The target is a DUF4333 domain-containing protein from Mycobacteriaceae: MRATTGLARLGAGLTAAGFAAAALSGCSLDVDTGGLAVSKTDLEKDITQRLQKAGQKPQTLTCAENLSGEVGKNTRCEVLLNGADSFDLVVTATKIDGEKISYNMVPAASKEQLDKLVAKTVSQSAGAAVDSADCDGGLDGRPGAEAHCDVTAAGETTRHTVTVTKVEGLMMYFHVQPAA

The starting design is a minibinder of 94 residues: SELLYSPLAGDVSPESRRRLRRIARRAFRRLGLPERDFEAGFAFARQMFAGFVVMNPELDTEADTVDEFEDYMETPEAEEFLLLFIANVERARQ

This is the structural model for those sequences.
Amino acid sequence: MRATTGLARLGAGLTAAGFAAAALSGCSLDVDTGGLAVSKTDLEKDITQRLQKAGQKPQTLTCAENLSGEVGKNTRCEVLLNGADSFDLVVTATKIDGEKISYNMVPAASKEQLDKLVAKTVSQSAGAAVDSADCDGGLDGRPGAEAHCDVTAAGETTRHTVTVTKVEGLMMYFHVQPAA
Amino acid sequence: SELLYSPLAGDVSPESRRRLRRIARRAFRRLGLPERDFEAGFAFARQMFAGFVVMNPELDTEADTVDEFEDYMETPEAEEFLLLFIANVERARQ
């Protein structure tokens, strides 16, 4: 059996920042046109190719803007897999090495996506229909990130806190609980 | 609590699918997880693998990626994530 020393190679907030090679995919080609960046077109192509390698066939993949070549700068991309099934990715520059921009990706939920998920989760927990949820924003895949959502059922509105508790790869787990 | 990320069902070779099933079975045995949840856990492991492929483009072949994923699945973080998923599956049955 192969020995694994915790999170050292692949799972561990990945000392290579999600294996920095994930972020090295030819994305520095646009640097000559105005400042170091990955164009949104190149980024969309790279992420689409990765999804296809993973056996997915996204209907669309759209990034909001270029990824600036500064550590910590990000862009958001929406992946539509089919019909109503979508998810967001926050793509963050993690290392600049000459003209190469390394980046990582974390999953995220837009406000609209989070509203639907919270309404469903609360309805299941309460065993009762929920009319709507109205969150104060989306959530990025960062443990400890929070959103606050007003959930309306039967004419009454209650406040809930949503907390991201764990993120692995392109999945995140979060907890929804009534506010005290 | 529910996972936000939509399921990724990867198209892998029959050999890789068999290997992933063995990896999931070993994880279930190691963690003492109930047999009734195995098919859900195997599906979840394939979703984890699909995400793993997206996050590790430098791994050239499917077989190399499964090799690295096998090591990853033995890490405490991956085990904890699988445990949390199965706990959710059990909770939803109630």

The site centres on the target's strand residues M171, M172 and Y173. The binder's N-terminal strand lies alongside them, its second helix reaches from target M171 to the helical residues R50, K53 and A54, and its fourth helix meets target K166 and E168. All structures and binding changes here are computed predictions, not observations. Each step mutates the template, the best design so far.

The first step pairs Y5I with V53W. In the binder's strand, Y5 rests against target F87 and L170, while V53, in the second helix, meets target K53 and A54. The pair has a roughly neutral influence on predicted binding, and the template stays. The binder shifts, placing I5 against target A109, L117 and M172, while W53 finds no new partners despite its bulk. The contacts gained may simply balance those lost.

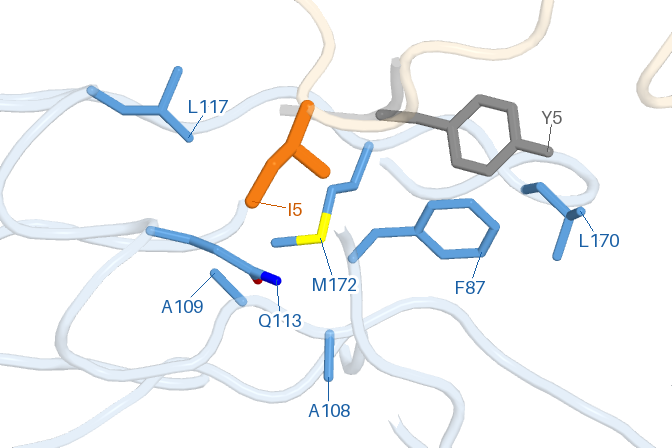
Y5I, with the old side chain in gray, the new one in orange, and target residues including F87, L117 and M172 in blue. Each close-up shows one of several predicted models, with close polar atoms joined by dashes; the description keeps to bonds found in a majority of the models.

The next mutation is L3V, at a strand position that leans on target Y173. The variant is predicted to bind more strongly and becomes the template. In a shifted pose, V3 touches target T121 and forms a backbone hydrogen bond with F174, while binder E2 gains a hydrogen bond to target T165. Beta-branched residues favor extended backbones, so valine plausibly helps the binder's strand pair with the target's.

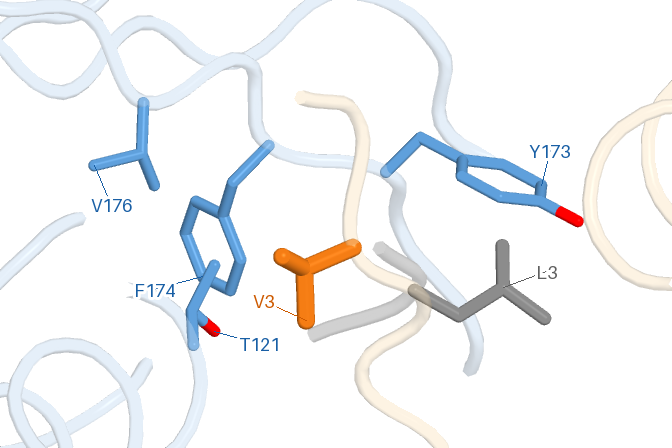
L3V near target T121, Y173 and F174, with the old binder laid onto the new pose.

V3A shortens that valine beside target T121, and is accompanied by A50V in the second helix, where alanine grazes target A54. Predicted binding after this step is about unchanged, so neither mutation is kept. A3 preserves the backbone bond to target F174, and V50 reaches target Q56. Strand pairing may matter more than branching at position 3, although the two mutations could also offset each other.

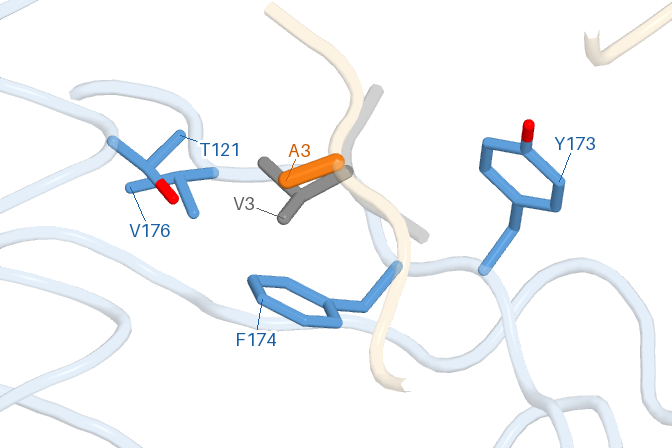
V3A beside target T121, Y173, F174 and V176.

L59V alters a binder loop residue whose backbone hydrogen-bonds to target K53. In a word, the prediction is worse, and leucine stays. V59 makes the same bond, so the contacts do not explain the loss.

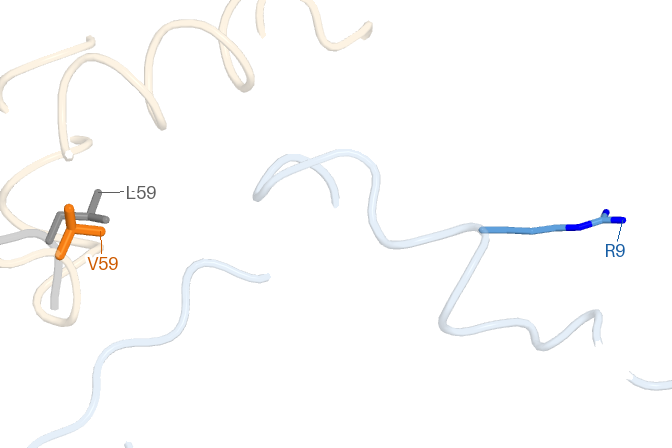
L59V, shown with target R9.

L4D and D71K come together. Binder L4 lies against target M171 and Y173, whereas D71, in the third helix, has no lasting contact with the target. Incorporating both is expected to reduce affinity greatly, and they are dropped. The variant cannot be placed reliably on the target. Aspartate is a poor strand former and costly to bury against nonpolar groups, which makes L4D the likelier cause, though its effect is not isolated.

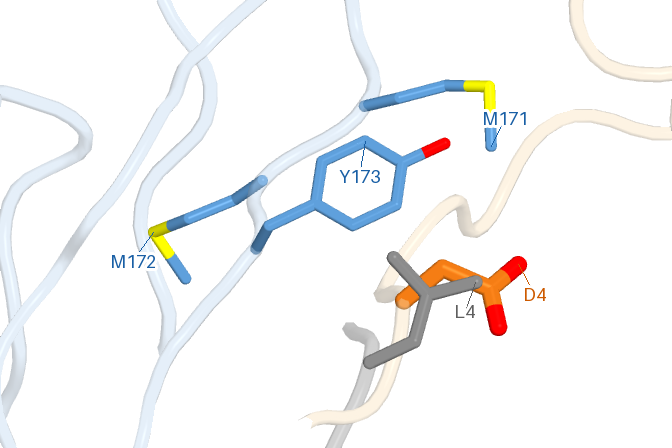
L4D, shown with target M171, M172 and Y173.

Another step combines Q47M, where the second helix brushes target M171, with D71P, at the aspartate that lacks a steady partner. The combination strongly disfavors binding in the model, and the template is retained. The pose moves, yet M47 still only brushes target M171 and P71 remains unengaged. Proline may disturb the third helix, but the contacts themselves offer no explanation.

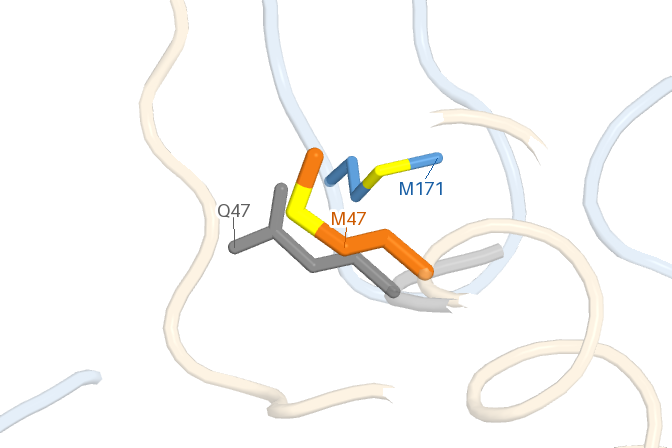
Q47M next to target M171.

E77G removes a side chain from the binder's fourth helix that has no consistent hold on the target. The variant is predicted to bind less strongly and is set aside. G77 makes only glancing contact with target K166. Since glycine is flexible and a poor helix former, the cost may lie in the stability of the helix.

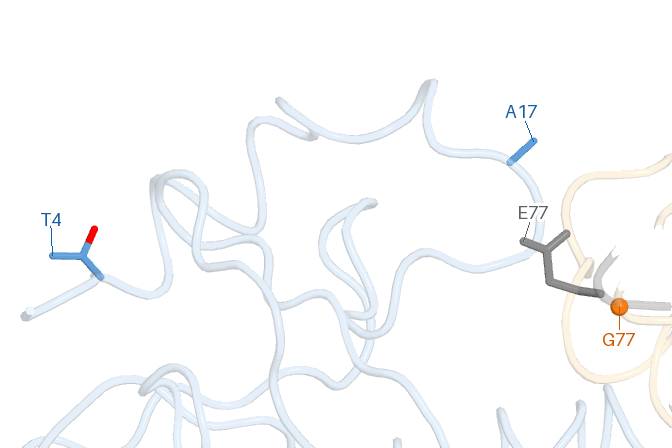
E77G, shown with target T4 and A17.

Y5F is then paired with G51S. In this template, binder Y5 hydrogen-bonds to target Q113 and lies among L117, M172 and F174, while binder G51, in the second helix, has no steady partner. Computed binding after the pair is improved, and both enter the template. F5 keeps the backbone bond to target M172 and, though losing the hydrogen bond to Q113, extends its packing to F87, P107 and A109. Binder S51 hydrogen-bonds to the backbone of target L170 and touches M171. A better-seated ring, the new polar anchor, or both could account for the gain.

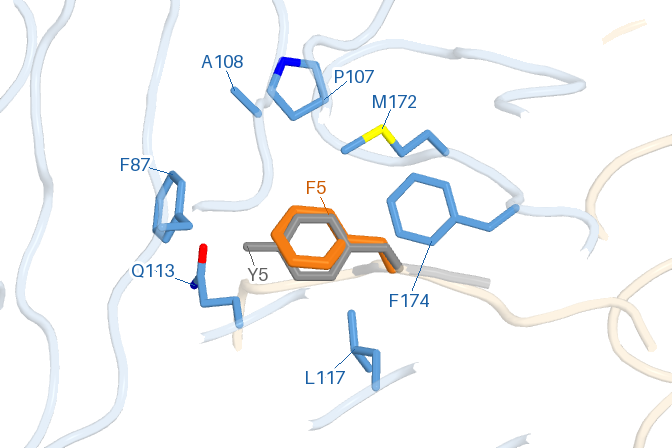
Y5F among target F87, P107, Q113, L117, M172 and F174.

S51R replaces the serine that now bonds to target L170 and touches M171. The predicted verdict is far worse, and serine is kept. No dependable bound arrangement emerges. A position this close to the target's backbone probably has room for a small hydroxyl group but not for a long, charged side chain.

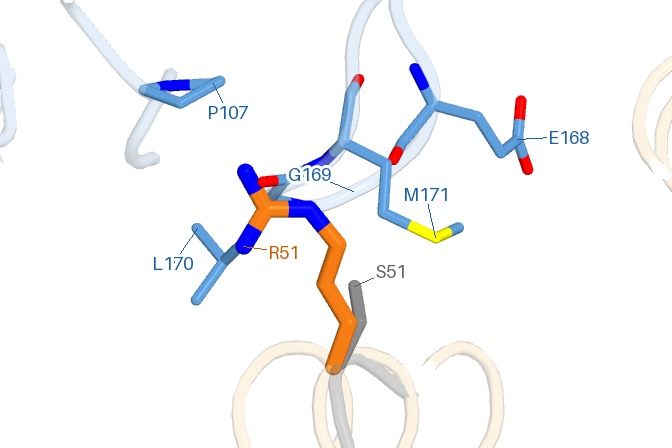
S51R near target E168, G169, L170 and M171, with the variant laid onto the earlier design's pose.

F81E changes a fourth-helix residue that spans target K166 to E168 and M171 to Y173. Incorporating it is predicted to reduce affinity, so the template keeps phenylalanine. E81 hydrogen-bonds to target Y173 but covers less of the surface and sits close to target E168, which also loses its hydrogen bond with binder Y72. Lost packing and repulsion between like charges probably outweigh the new bond.

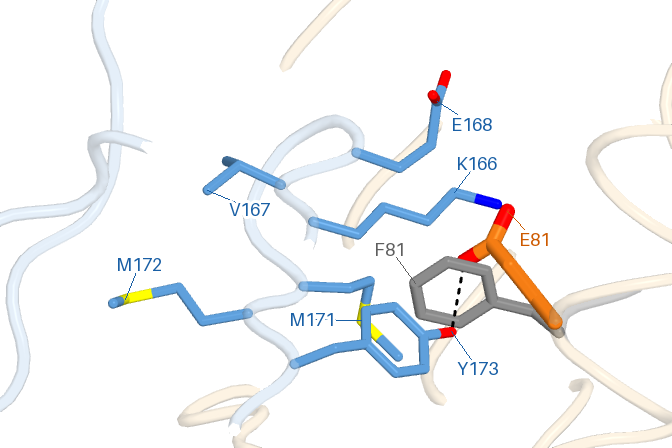
F81E facing target K166, E168, M171 and Y173.

S1Q and S6P lie at opposite ends of the binder's strand. S1 hydrogen-bonds to target S125 and pairs with the backbone of V176, while binder S6, in the following loop, skims target M171. Together the mutations favor predicted binding, and both are carried forward. As the pose adjusts, Q1 keeps those bonds and adds contact with target T121, and P6 settles against target F87 and M171. Added packing at either end may help, as may a loop stiffened by proline.

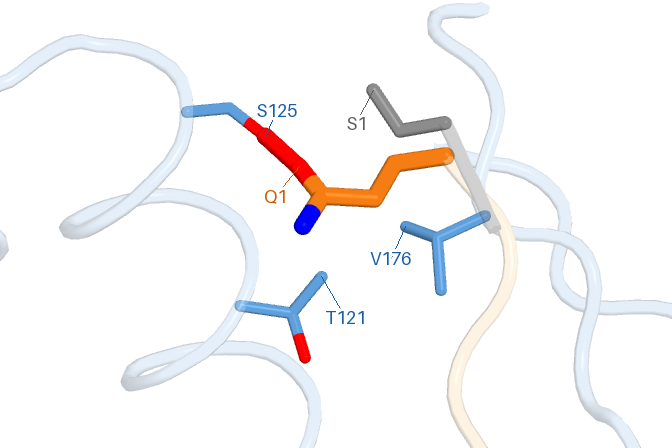
S1Q beside target T121, S125 and V176.

The next step joins F52E to F81V. Binder F52, in the second helix, has no regular target contact, whereas F81 covers target K166, E168, M171 and Y173. This variant is expected to bind much less strongly and is discarded. V81 scarcely reaches target K166 and Y173, the pose shifts, and binder E2 lets go of target Y173 and H175. Valine seems too small to stand in for the ring, although a charge at position 52 might also unsettle the binder's fold.

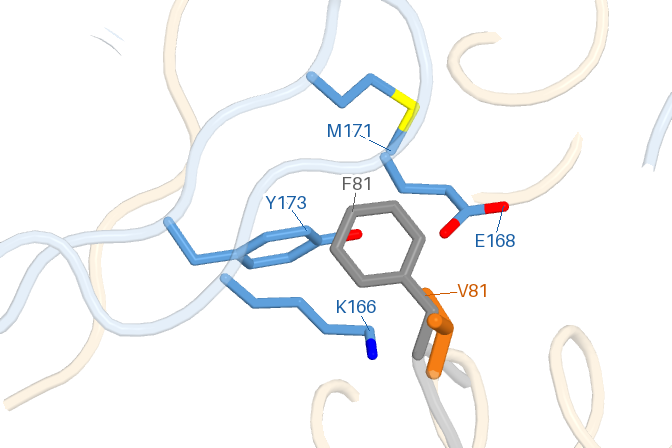
F81V opposite target K166, E168, M171 and Y173.

L4V is tried with N88I. Binder L4 contacts target M171 and Y173, and N88, in the fourth helix, lies just within reach of the same tyrosine. Modelled binding after these mutations is essentially unchanged, and the template stands. V4 gives up target M171 but keeps Y173, which binder I88 now also presses against. Position 4 appears to tolerate a smaller nonpolar residue, at least in this combination.

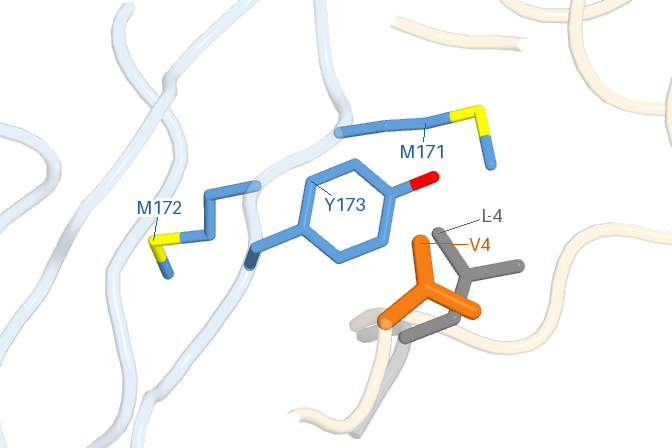
L4V alongside target M171, M172 and Y173.

M48L and F81H both alter binder residues that touch target M171, with M48 doing so from the second helix and F81 also meeting target K166, E168 and Y173. In a word, predicted binding is worse, and neither is adopted. L48 keeps target M171 and adds F19, while H81 loses M171 but retains its other partners. The smaller, more polar ring may cover this patch less well, though M48L could share the blame.

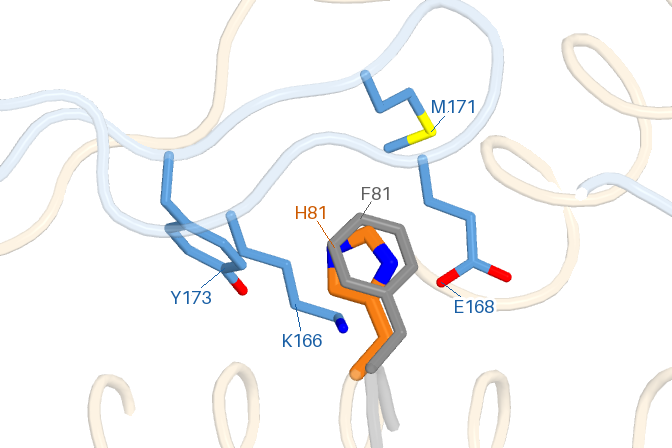
F81H with target K166, E168, M171 and Y173.

F81E is now applied to the template carrying Q1 and P6, where the ring rests on those same target residues. Incorporating it is predicted to reduce affinity sharply, and F81 stays. The glutamate again bonds to target Y173 and approaches the like charge of E168. This time binder Q1 also loses its contact with target T121 and its backbone bond to V176. Disturbance spreading to the strand may explain the larger penalty.

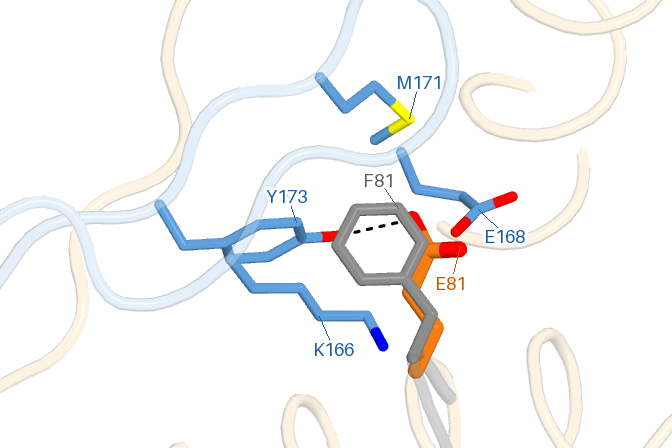
F81E near target K166, E168, M171 and Y173.

P6I and T75W change two binder loops. P6 sits against target F87 and M171, and T75 lightly touches target L7. The pair strongly disfavors computed binding and is not kept. In an altered pose, I6 only grazes target L170 and W75 finds no stable partner. Binder E2 loses target H175, and binder V3 loses target L117. Proline may help hold the neighbouring strand in place, but its loss cannot be separated from the added tryptophan.

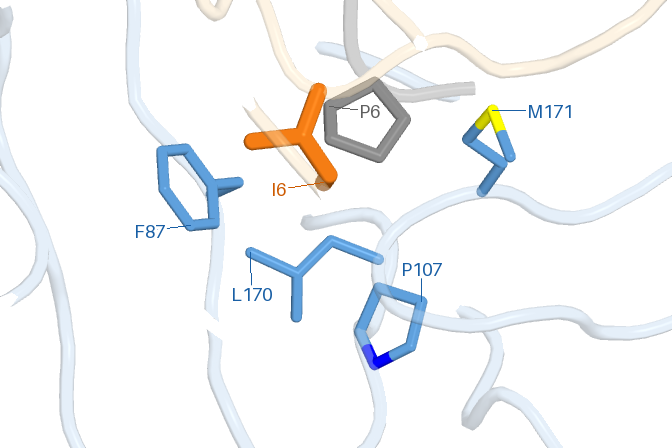
P6I, shown with target F87, P107, L170 and M171.

The best design carries S1Q, L3V, Y5F, S6P and G51S, and is predicted to bind far better than the start: QEVLFPPLAGDVSPESRRRLRRIARRAFRRLGLPERDFEAGFAFARQMFASFVVMNPELDTEADTVDEFEDYMETPEAEEFLLLFIANVERARQ

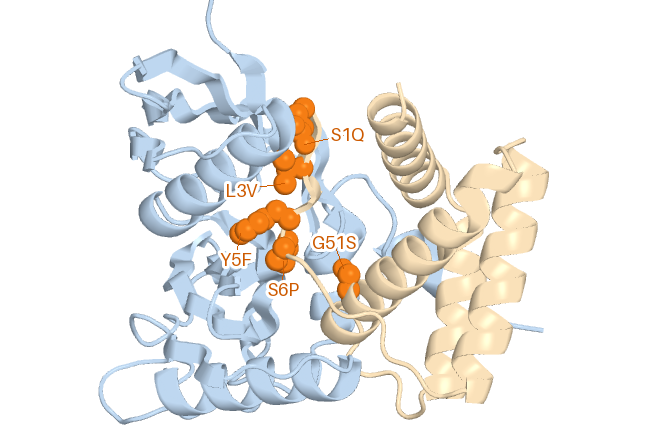
The final complex, with the target in pale blue, the binder in pale orange, and side chains that differ from the start as orange spheres.

Against this target, the predictions favor a binder strand whose positions 1, 3 and 5 pair with the backbone of target V176, F174 and M172. The preferred side chains are a small one at 3, a nonpolar one at 4 over target Y173, and phenylalanine at 5 among target F87, L117 and M172, with glutamine at 1 and proline at 6 on either side. In the helices, they favor serine at 51 to bond with the backbone of target L170, and a large nonpolar ring at 81 to span target K166, E168, M171 and Y173. The gains at 5 and 51, like those at 1 and 6, are supported only as pairs.

The predictions argue most directly against an acid at binder position 81, beside target E168, and against a long charged residue at 51. Aspartate at 4 is probably unsuitable too. They also favor keeping leucine at 59 and avoiding helix breakers at 77 and perhaps 71, since a residue with little target contact may still support the shape that presents the interface.